# Mutating a minibinder against a Streptomyces anti-sigma factor antagonist

The target is an anti-sigma factor antagonist from Streptomyces.

Target sequence: MSEREPNLDVDVEIRDARTAVLSVAGELDMDTAGRLADHLAEQLGEGRHHLVLDLSALGFMDSSGLNVLIRSVHRAREAGGDLYLAAPNPAVRRILEITGVTTTLPPHDHLAQALAAAGGGR

Starting binder: PNFTVIVRSDSGDTFSATIDVLRDDDGNLDIYVIVFDAEDNIFAVLVFRIRDGEVLRPTRRHETDGYRIIAELDDDGIIIVNIEKLPPQ

This is the structural model for those sequences.
Amino acid sequence: MSEREPNLDVDVEIRDARTAVLSVAGELDMDTAGRLADHLAEQLGEGRHHLVLDLSALGFMDSSGLNVLIRSVHRAREAGGDLYLAAPNPAVRRILEITGVTTTLPPHDHLAQALAAAGGGR
Amino acid sequence: PNFTVIVRSDSGDTFSATIDVLRDDDGNLDIYVIVFDAEDNIFAVLVFRIRDGEVLRPTRRHETDGYRIIAELDDDGIIIVNIEKLPPQ
Repeated sequence: MSEREPNLDVDVEIRDARTAVLSVAGELDMDTAGRLADHLAEQLGEGRHHLVLDLSALGFMDSSGLNVLIRSVHRAREAGGDLYLAAPNPAVRRILEITGVTTTLPPHDHLAQALAAAGGGR
Repeated sequence: PNFTVIVRSDSGDTFSATIDVLRDDDGNLDIYVIVFDAEDNIFAVLVFRIRDGEVLRPTRRHETDGYRIIAELDDDGIIIVNIEKLPPQ
């Protein structure tokens, strides 16, 4: 029973017709990655193709979480937008570096930088 | 602490693994088990967390490319990575 309880919270802030901010808290692994994927797909389906992930409260992720990020960036770019990562902690940053994904998904150190990249103006 | 990784596969396919350890100022550990396929491409990364000397979730699971990967970390610091080929659907 305890192994089936999700340990991931996703809060969605709609910024405008094209942009959403998803604040992710907890752990991103095989058991929780589907929840994040569902939220990202929902925003894409509603026309918000610029998706900012605030990772400041994410404790860690494994390759299950990474696969969701990679699939989501491809889908966002196919729709004419992008996926923007903000504020990963050292543990999350480490897996991005180990896998070499930073060339495809370079993280921003701060949310404000990711928002500027998404076209929020600054 | 030292960790040892042992990779087992039921398919005859070749896999290997290495370990990377991140330690914070409080002595907490994040242990990255990096699994490679026969071409040395990263096949999976599984993460164990040790807090206050205890492994928080000693069994980690991942599925990719028709395989199930189950990694277990024991009290002696031995990590067993079992890679099972899933049946076709």

All structures and binding effects here are a prediction model's presumably sensible guesses, not measurements.

## Trial 1: Leu22→Phe, Val45→Tyr

Binder Leu22 rests against target Pro90 and Ala91, while binder Val45 touches target Ile95 and hydrogen-bonds through its backbone to target Ser63. Predicted binding is greatly reduced. No reliable pose emerges, perhaps because the aromatic rings need more room than these sites offer.

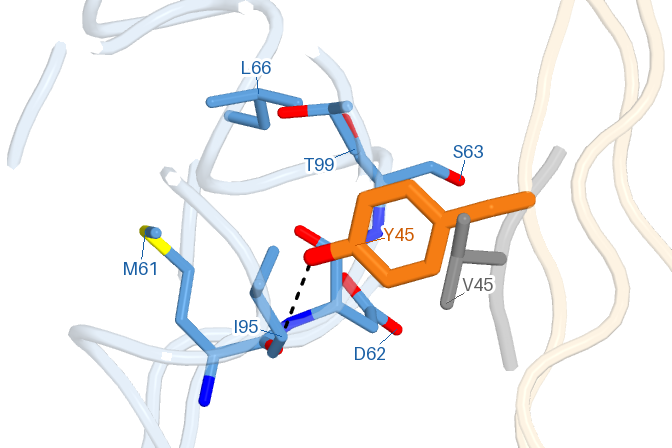
Val45→Tyr near target Ser63, Leu66 and Ile95, with the old side chain gray, the new one orange and target residues blue. In every panel, a dashed line is a polar contact in that particular model; some don't hold up in repeat predictions, and the text doesn't count them.

## Trial 2: Leu22→Val, Arg49→Leu

Binder Leu22 covers target Pro90 and Ala91; binder Arg49 forms a salt bridge with target Glu27 and leans on target Phe60. The modelled interaction gets weaker. The shorter Val22 no longer holds the target, and Leu49 keeps Phe60 but cannot pair with Glu27. Either loss could be responsible.

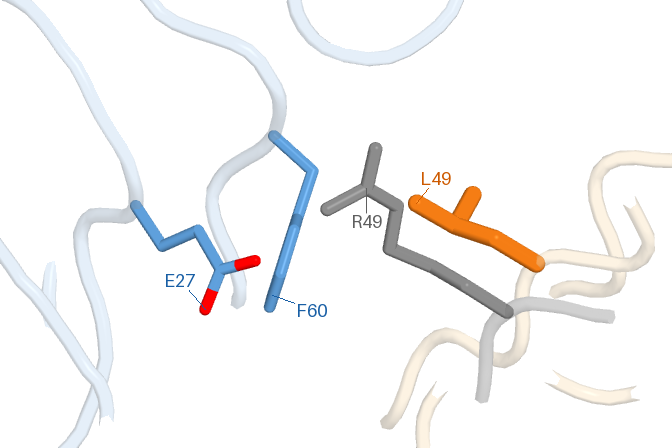
Arg49→Leu beside target Glu27 and Phe60.

## Trial 3: Asp20→Leu, Tyr32→Ala

Binder Asp20 pairs with target Arg94. Binder Tyr32 lies against target Arg94 and Ile98 and hydrogen-bonds to the target's Ala91 backbone. The mutations are predicted to be strongly deleterious. The complex cannot be modelled with confidence, plausibly because a charge partner and a broad packing surface disappear together.

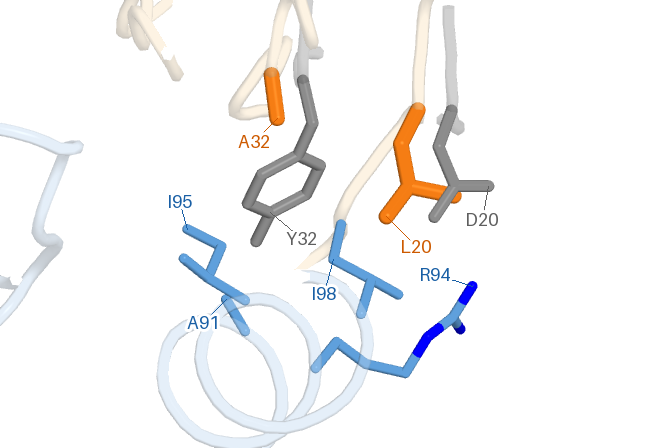
Tyr32→Ala and Asp20→Leu near target Ala91, Arg94 and Ile98.

## Trial 4: Asp20→Phe, Tyr32→Arg, Ala44→Arg, Leu46→Ser

Binder Asp20 and Tyr32 both engage target Arg94, while binder Ala44 and Leu46 only graze target Ser63 and Asp62, respectively. This variant is expected to be a far weaker binder. Its placement is uncertain. Removing the acid and putting a positive charge near Arg94 may cause repulsion, though the other mutations could also contribute.

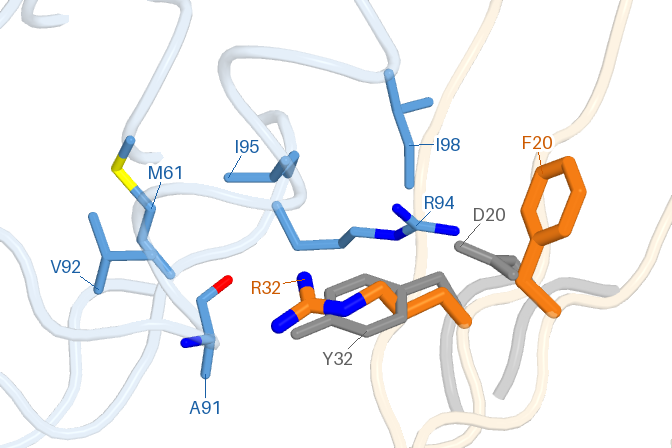
Tyr32→Arg and Asp20→Phe, laid onto the earlier pose, near target Arg94, Ile95 and Ile98.

## Trial 5: Asp20→Glu, Ala44→Phe

Binder Asp20 makes the salt bridge to target Arg94, and binder Ala44 brushes target Ser63. The pair is predicted to be very harmful, and no dependable pose is found. Since glutamate preserves the charge, the bulky Phe44 is the likelier suspect.

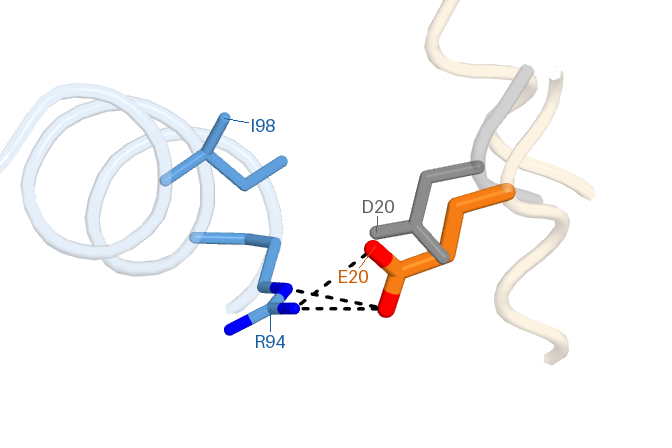
Asp20→Glu beside target Arg94 and Ile98.

## Trial 6: Arg23→Glu, Tyr32→Phe

Binder Arg23 has no lasting target contact, whereas binder Tyr32 meets target Arg94 and Ile98 and hydrogen-bonds to the backbone of target Ala91. Predicted binding is improved, and both mutations enter the running best.

Phe32 gives up the hydrogen bond but nestles among target Ala91, Arg94, Ile95 and Ile98. Binder Asp20 also reaches target Ile98, and binder Asp30 reaches target Ala91. Without its hydroxyl, the ring may sit better on this largely nonpolar helix surface. Glu23 stays off the interface, but its effect is not tested separately.

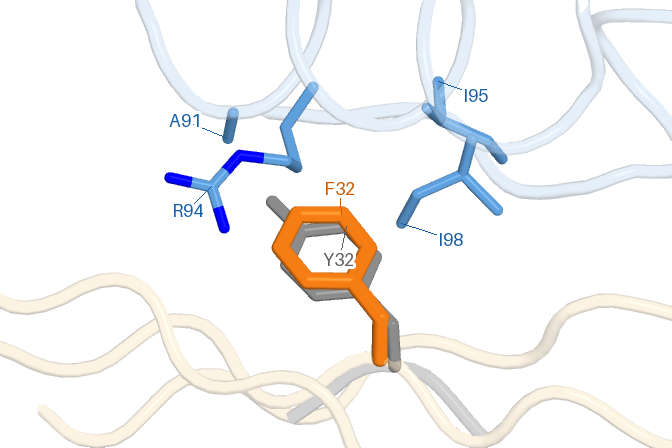
Tyr32→Phe among target Ala91, Arg94, Ile95 and Ile98.

## Trial 7: Leu22→Ile, Ile42→Pro

Binder Leu22 sits on target Pro90 and Ala91, and binder Ile42, in a loop, touches target Ile98. The modelled interaction gets much weaker. Ile22 meets target Arg94 instead, Pro42 scarcely reaches Ile98, and binder Phe32 loses target Ile95. Side-chain shape seems to matter here as well as hydrophobicity.

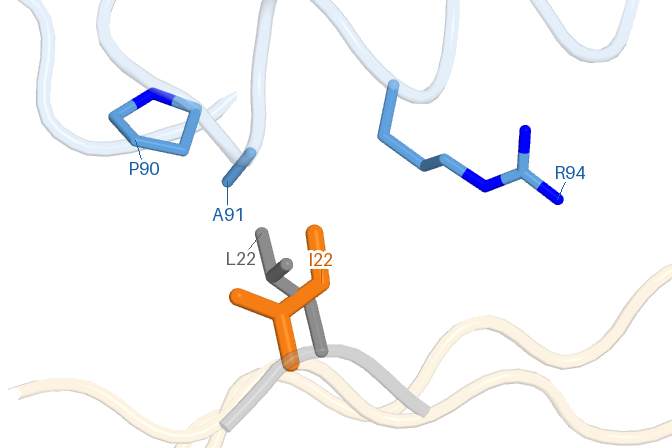
Leu22→Ile near target Pro90, Ala91 and Arg94.

## Trial 8: Leu22→Asp, Ile42→Trp

Binder Leu22 and Ile42 make nonpolar contacts, the first with target Pro90 and Ala91, the second with target Ile98. Replacing them is predicted to be highly deleterious. Asp22 touches target Arg94 without forming a salt bridge. Trp42 reaches target Ser63, Leu66 and Thr99, hydrogen-bonding to the Thr99 backbone, but leaves Ile98. The new contacts apparently cannot replace the original packing.

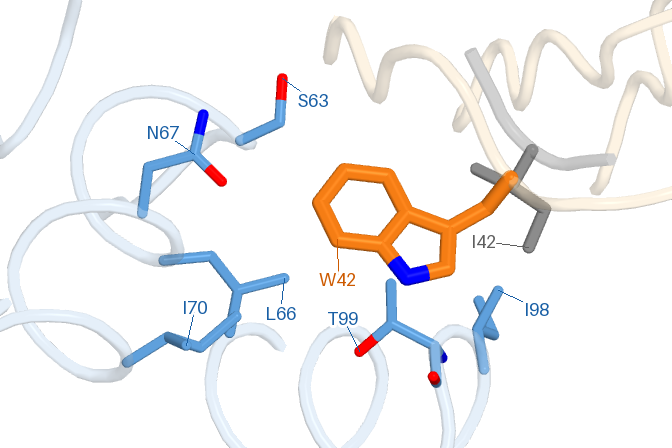
Ile42→Trp near target Ser63, Leu66, Ile98 and Thr99.

## Trial 9: Phe32→Trp, Ile34→Val

Binder Phe32 lies among target Ala91, Arg94, Ile95 and Ile98, with binder Ile34 also against Ile98. Predicted binding falls sharply. The model settles on no trustworthy arrangement; tryptophan may overfill its site while valine leaves Ile98 less covered.

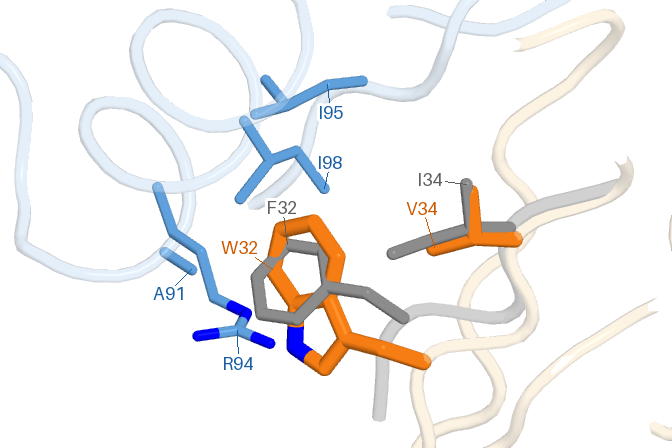
Phe32→Trp and Ile34→Val near target Arg94, Ile95 and Ile98.

## Trial 10: Leu22→Gln, Phe32→Trp, Arg49→Tyr, Arg60→Phe

Binder Leu22 and Phe32 cover the target helix surface from Pro90 to Ile98. Binder Arg49 and Arg60 pair with target Glu27 and Asp29, respectively, and both touch target Phe60. A much weaker binder is expected, and again the pose is unresolved. Trp32 recurs, but losing the arginines' charges or Leu22's packing could matter as much.

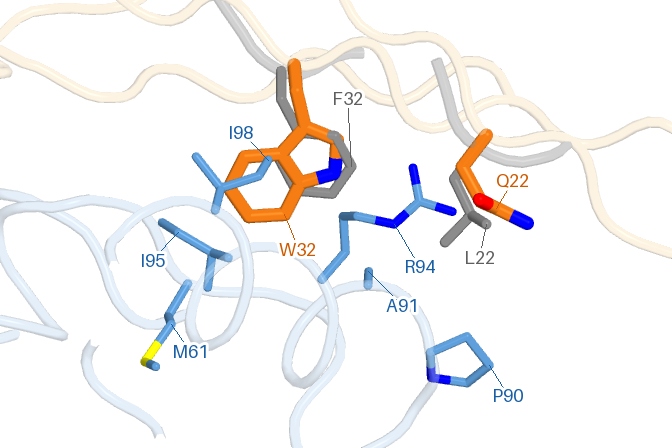
Phe32→Trp and Leu22→Gln, laid onto the earlier pose, near target Pro90, Ala91 and Ile98.

## Trial 11: Phe32→Tyr, Glu63→Leu

Binder Phe32 contacts target Ala91, Arg94, Ile95 and Ile98, and binder Glu63 rests on target Met30. Together the mutations are predicted to be very harmful. Tyr32 regains the hydrogen bond to Ala91 but loses Ile95, and binder Arg60 leaves target Phe60. Leu63 still touches Met30. These shifts hint at a poorer fit without clearly explaining so large a drop.

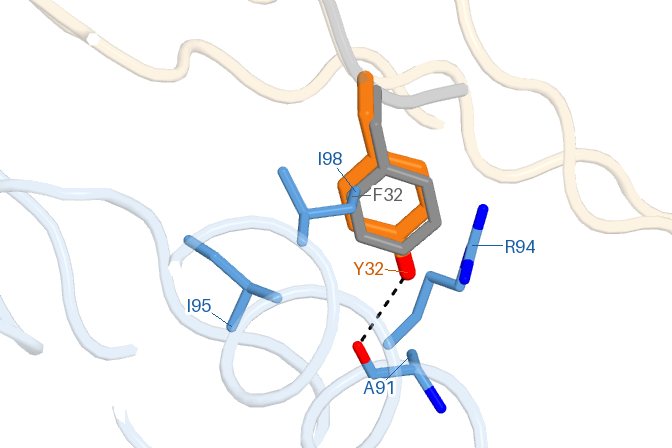
Phe32→Tyr beside target Ala91, Arg94, Ile95 and Ile98.

## Trial 12: Ser9→Thr, Thr18→Ser, Asp20→Glu, Phe32→Tyr

Binder Ser9 and Thr18 make no consistent target contact. Binder Asp20 engages target Arg94 and Ile98, as does binder Phe32, which also touches target Ala91 and Ile95. Predicted binding is reduced.

Glu20 keeps the salt bridge, supporting the suspicion about Phe44 in trial 5. Tyr32 hydrogen-bonds to Ala91 and retains Ile95 this time, but binder Leu22 and Asp30 both lose Ala91. The hydroxyl may disturb neighbouring packing, although its effect is not isolated.

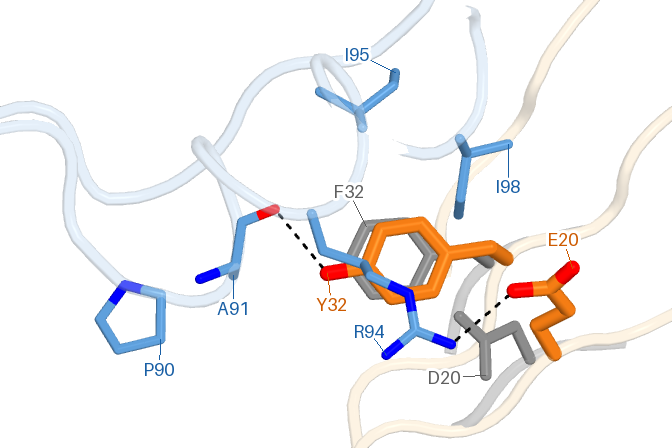
Phe32→Tyr and Asp20→Glu near target Ala91, Arg94 and Ile98.

## Trial 13: Val21→Gln, Asp30→Val, Arg57→His, Arg60→Trp

Binder Val21 skims target Arg94, and binder Asp30 touches target Ala91. Binder Arg57 pairs with target Glu27, Asp29 and Asp31; binder Arg60 pairs with Asp29 too and contacts target Phe60. The modelled interaction gets weaker.

Gln21 makes no stable contact, while Val30 keeps Ala91 and Trp60 keeps Phe60. His57 only grazes Glu27, and neither arginine's salt bridges survive. This acidic target loop probably favors long, positively charged partners.

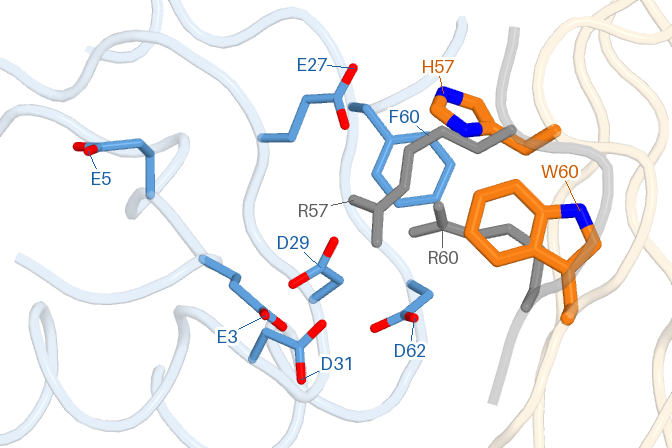
Arg57→His and Arg60→Trp near target Glu27, Asp29, Asp31 and Phe60.

## Trial 14: Leu22→Gln, Ile42→Leu

Binder Leu22 meets target Pro90 and Ala91, and binder Ile42 meets target Ile98. The variant is expected to be a considerably weaker binder. Gln22 shifts to target Arg94, Leu42 shifts to target Thr99, and binder Phe32 loses target Ile95. As in trials 7 and 8, giving up the original contacts at both positions appears costly.

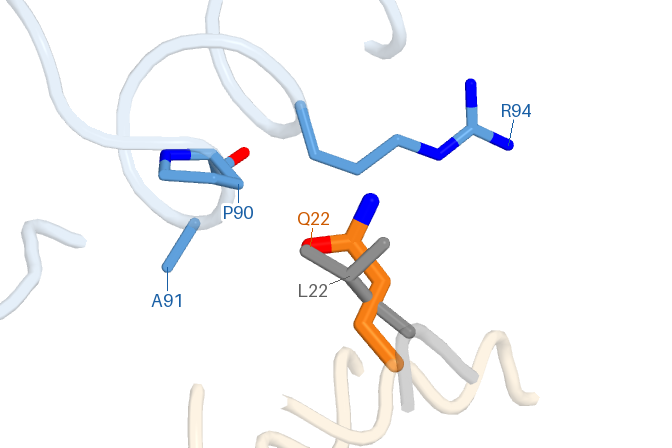
Leu22→Gln near target Pro90, Ala91 and Arg94.

## Trial 15: Ala44→His, Arg61→Val

Binder Ala44 lightly touches target Ser63, and binder Arg61 now lies against target Met30. These mutations are predicted to be strongly deleterious. His44 presses on Ser63, and Val61 loses hold of the target. Binder His62 also loses its hydrogen bond to Ser63, and binder Arg57 its salt bridge to target Asp31. Crowding at position 44 would fit trials 4 and 5, but losing Arg61 may contribute.

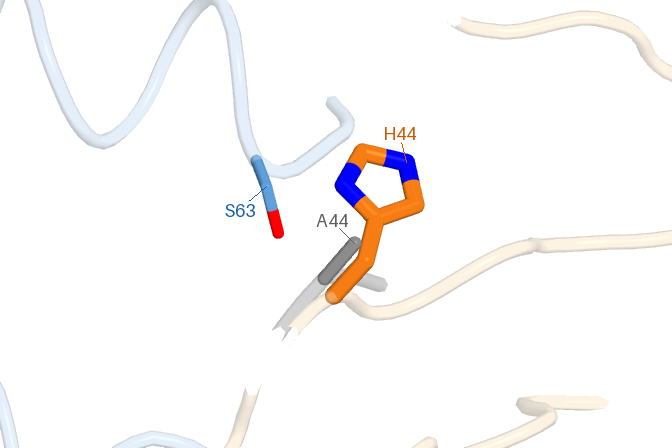
Ala44→His beside target Ser63.

## Trial 16: Leu56→Gln, His62→Phe

Binder Leu56 has no regular target contact. Binder His62 lies against target Ser63 and Ser64 and hydrogen-bonds to both. The pair is predicted to be beneficial and is carried into the running best.

Phe62 stays against both serines without the hydrogen bonds, Gln56 remains off the interface, and binder Arg60 loses target Phe60. The contacts do not explain the gain. A phenyl ring may be easier to bury than histidine, or Gln56 may suit the binder's own loop.

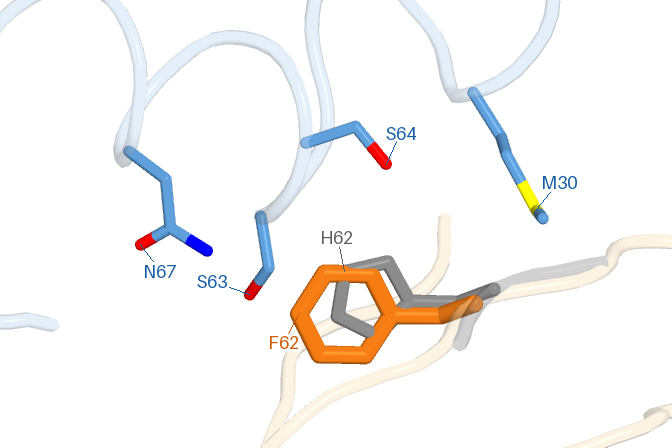
His62→Phe near target Met30, Ser63, Ser64 and Asn67.

## Trial 17: Ile42→Trp, Val47→Lys, Arg57→Lys, Arg61→Lys

Binder Ile42 touches target Ile98, and binder Val47 touches target Phe60 and Asp62. In the running best, binder Arg57 pairs with target Glu27 and Asp29, and binder Arg61 with target Asp31. Predicted binding is greatly reduced.

Trp42 again trades Ile98 for target Ser63, Leu66 and Thr99. Lys47 keeps only Phe60, Lys57 keeps only Glu27, and Lys61 just brushes target Met30. Binder Arg49 and Arg60 lose their salt bridges too. Lysine may bridge clustered acids less well than arginine's broad guanidinium group, though Trp42 could share the blame.

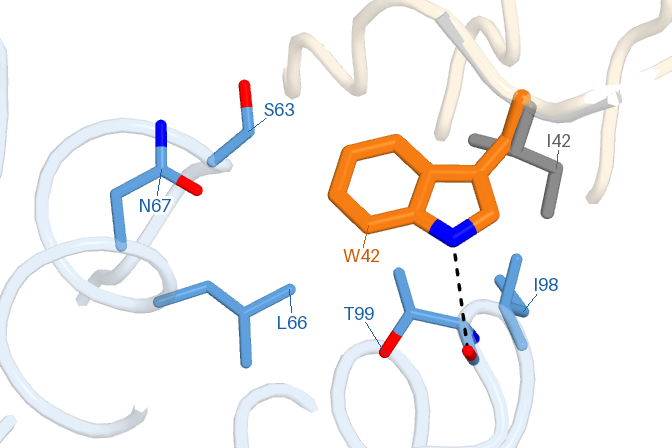
Ile42→Trp near target Ser63, Leu66, Ile98 and Thr99.

## Trial 18: Pro1→Ser, Ile19→Val, Asp30→Thr, Ile31→Val

Of these binder residues, only Asp30 consistently touches the target, at Ala91. The result is expected to be a stronger binder and becomes the running best. Thr30 keeps that contact, and the others remain off the interface. An uncharged side chain may suit Ala91 better, or the binder's fold may adjust subtly; the contacts cannot settle this.

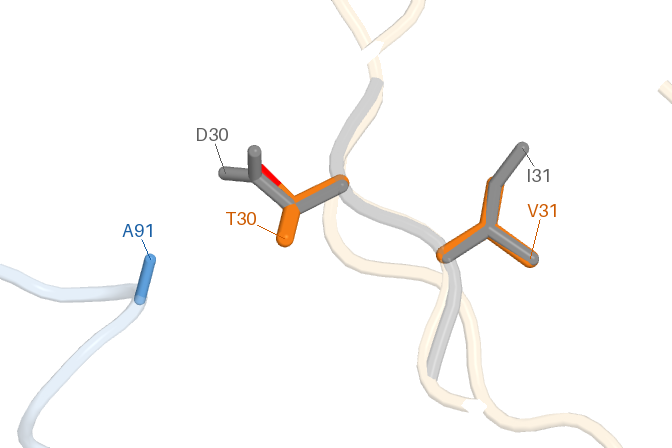
Asp30→Thr and Ile31→Val, with target Ala91.

## The final design

The best design overall combines the mutations of trials 6, 16 and 18. It has a confidently modelled interface and is predicted to bind far better than the starting design.

Final binder: SNFTVIVRSDSGDTFSATVDVLEDDDGNLTVFVIVFDAEDNIFAVLVFRIRDGEVQRPTRRFETDGYRIIAELDDDGIIIVNIEKLPPQ

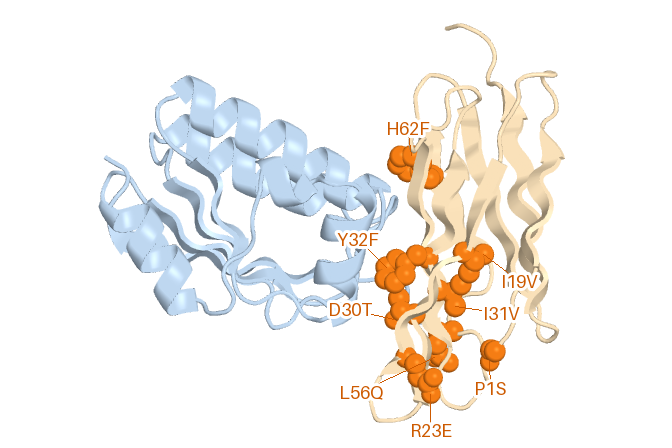
The final complex, with the target pale blue, the binder pale orange and side chains that differ from the start as orange spheres.

## What the predictions favor

Against the target helix surface from Pro90 to Ile98, the predictions favor closely fitting nonpolar binder residues: Leu22, Phe32, Ile34 and Ile42. Binder Asp20 supplies a negative charge for target Arg94, and binder Thr30 touches target Ala91.

Near target Ser63, they favor keeping binder Ala44 small, Val45 with its backbone hydrogen bonding, and Phe62 against the target serines. Binder Val47 and Arg49 cover target Phe60, while binder Glu63 rests on target Met30. For the target's acidic Glu27, Asp29 and Asp31, they favor arginines, chiefly binder Arg57 and Arg60.

The predictions argue against replacing binder Leu22 or Ile42, adding bulk at binder positions 32, 44 or 45, and exchanging the interface arginines for uncharged residues or lysine. Because every trial combines mutations, these preferences remain inferences from groups of changes.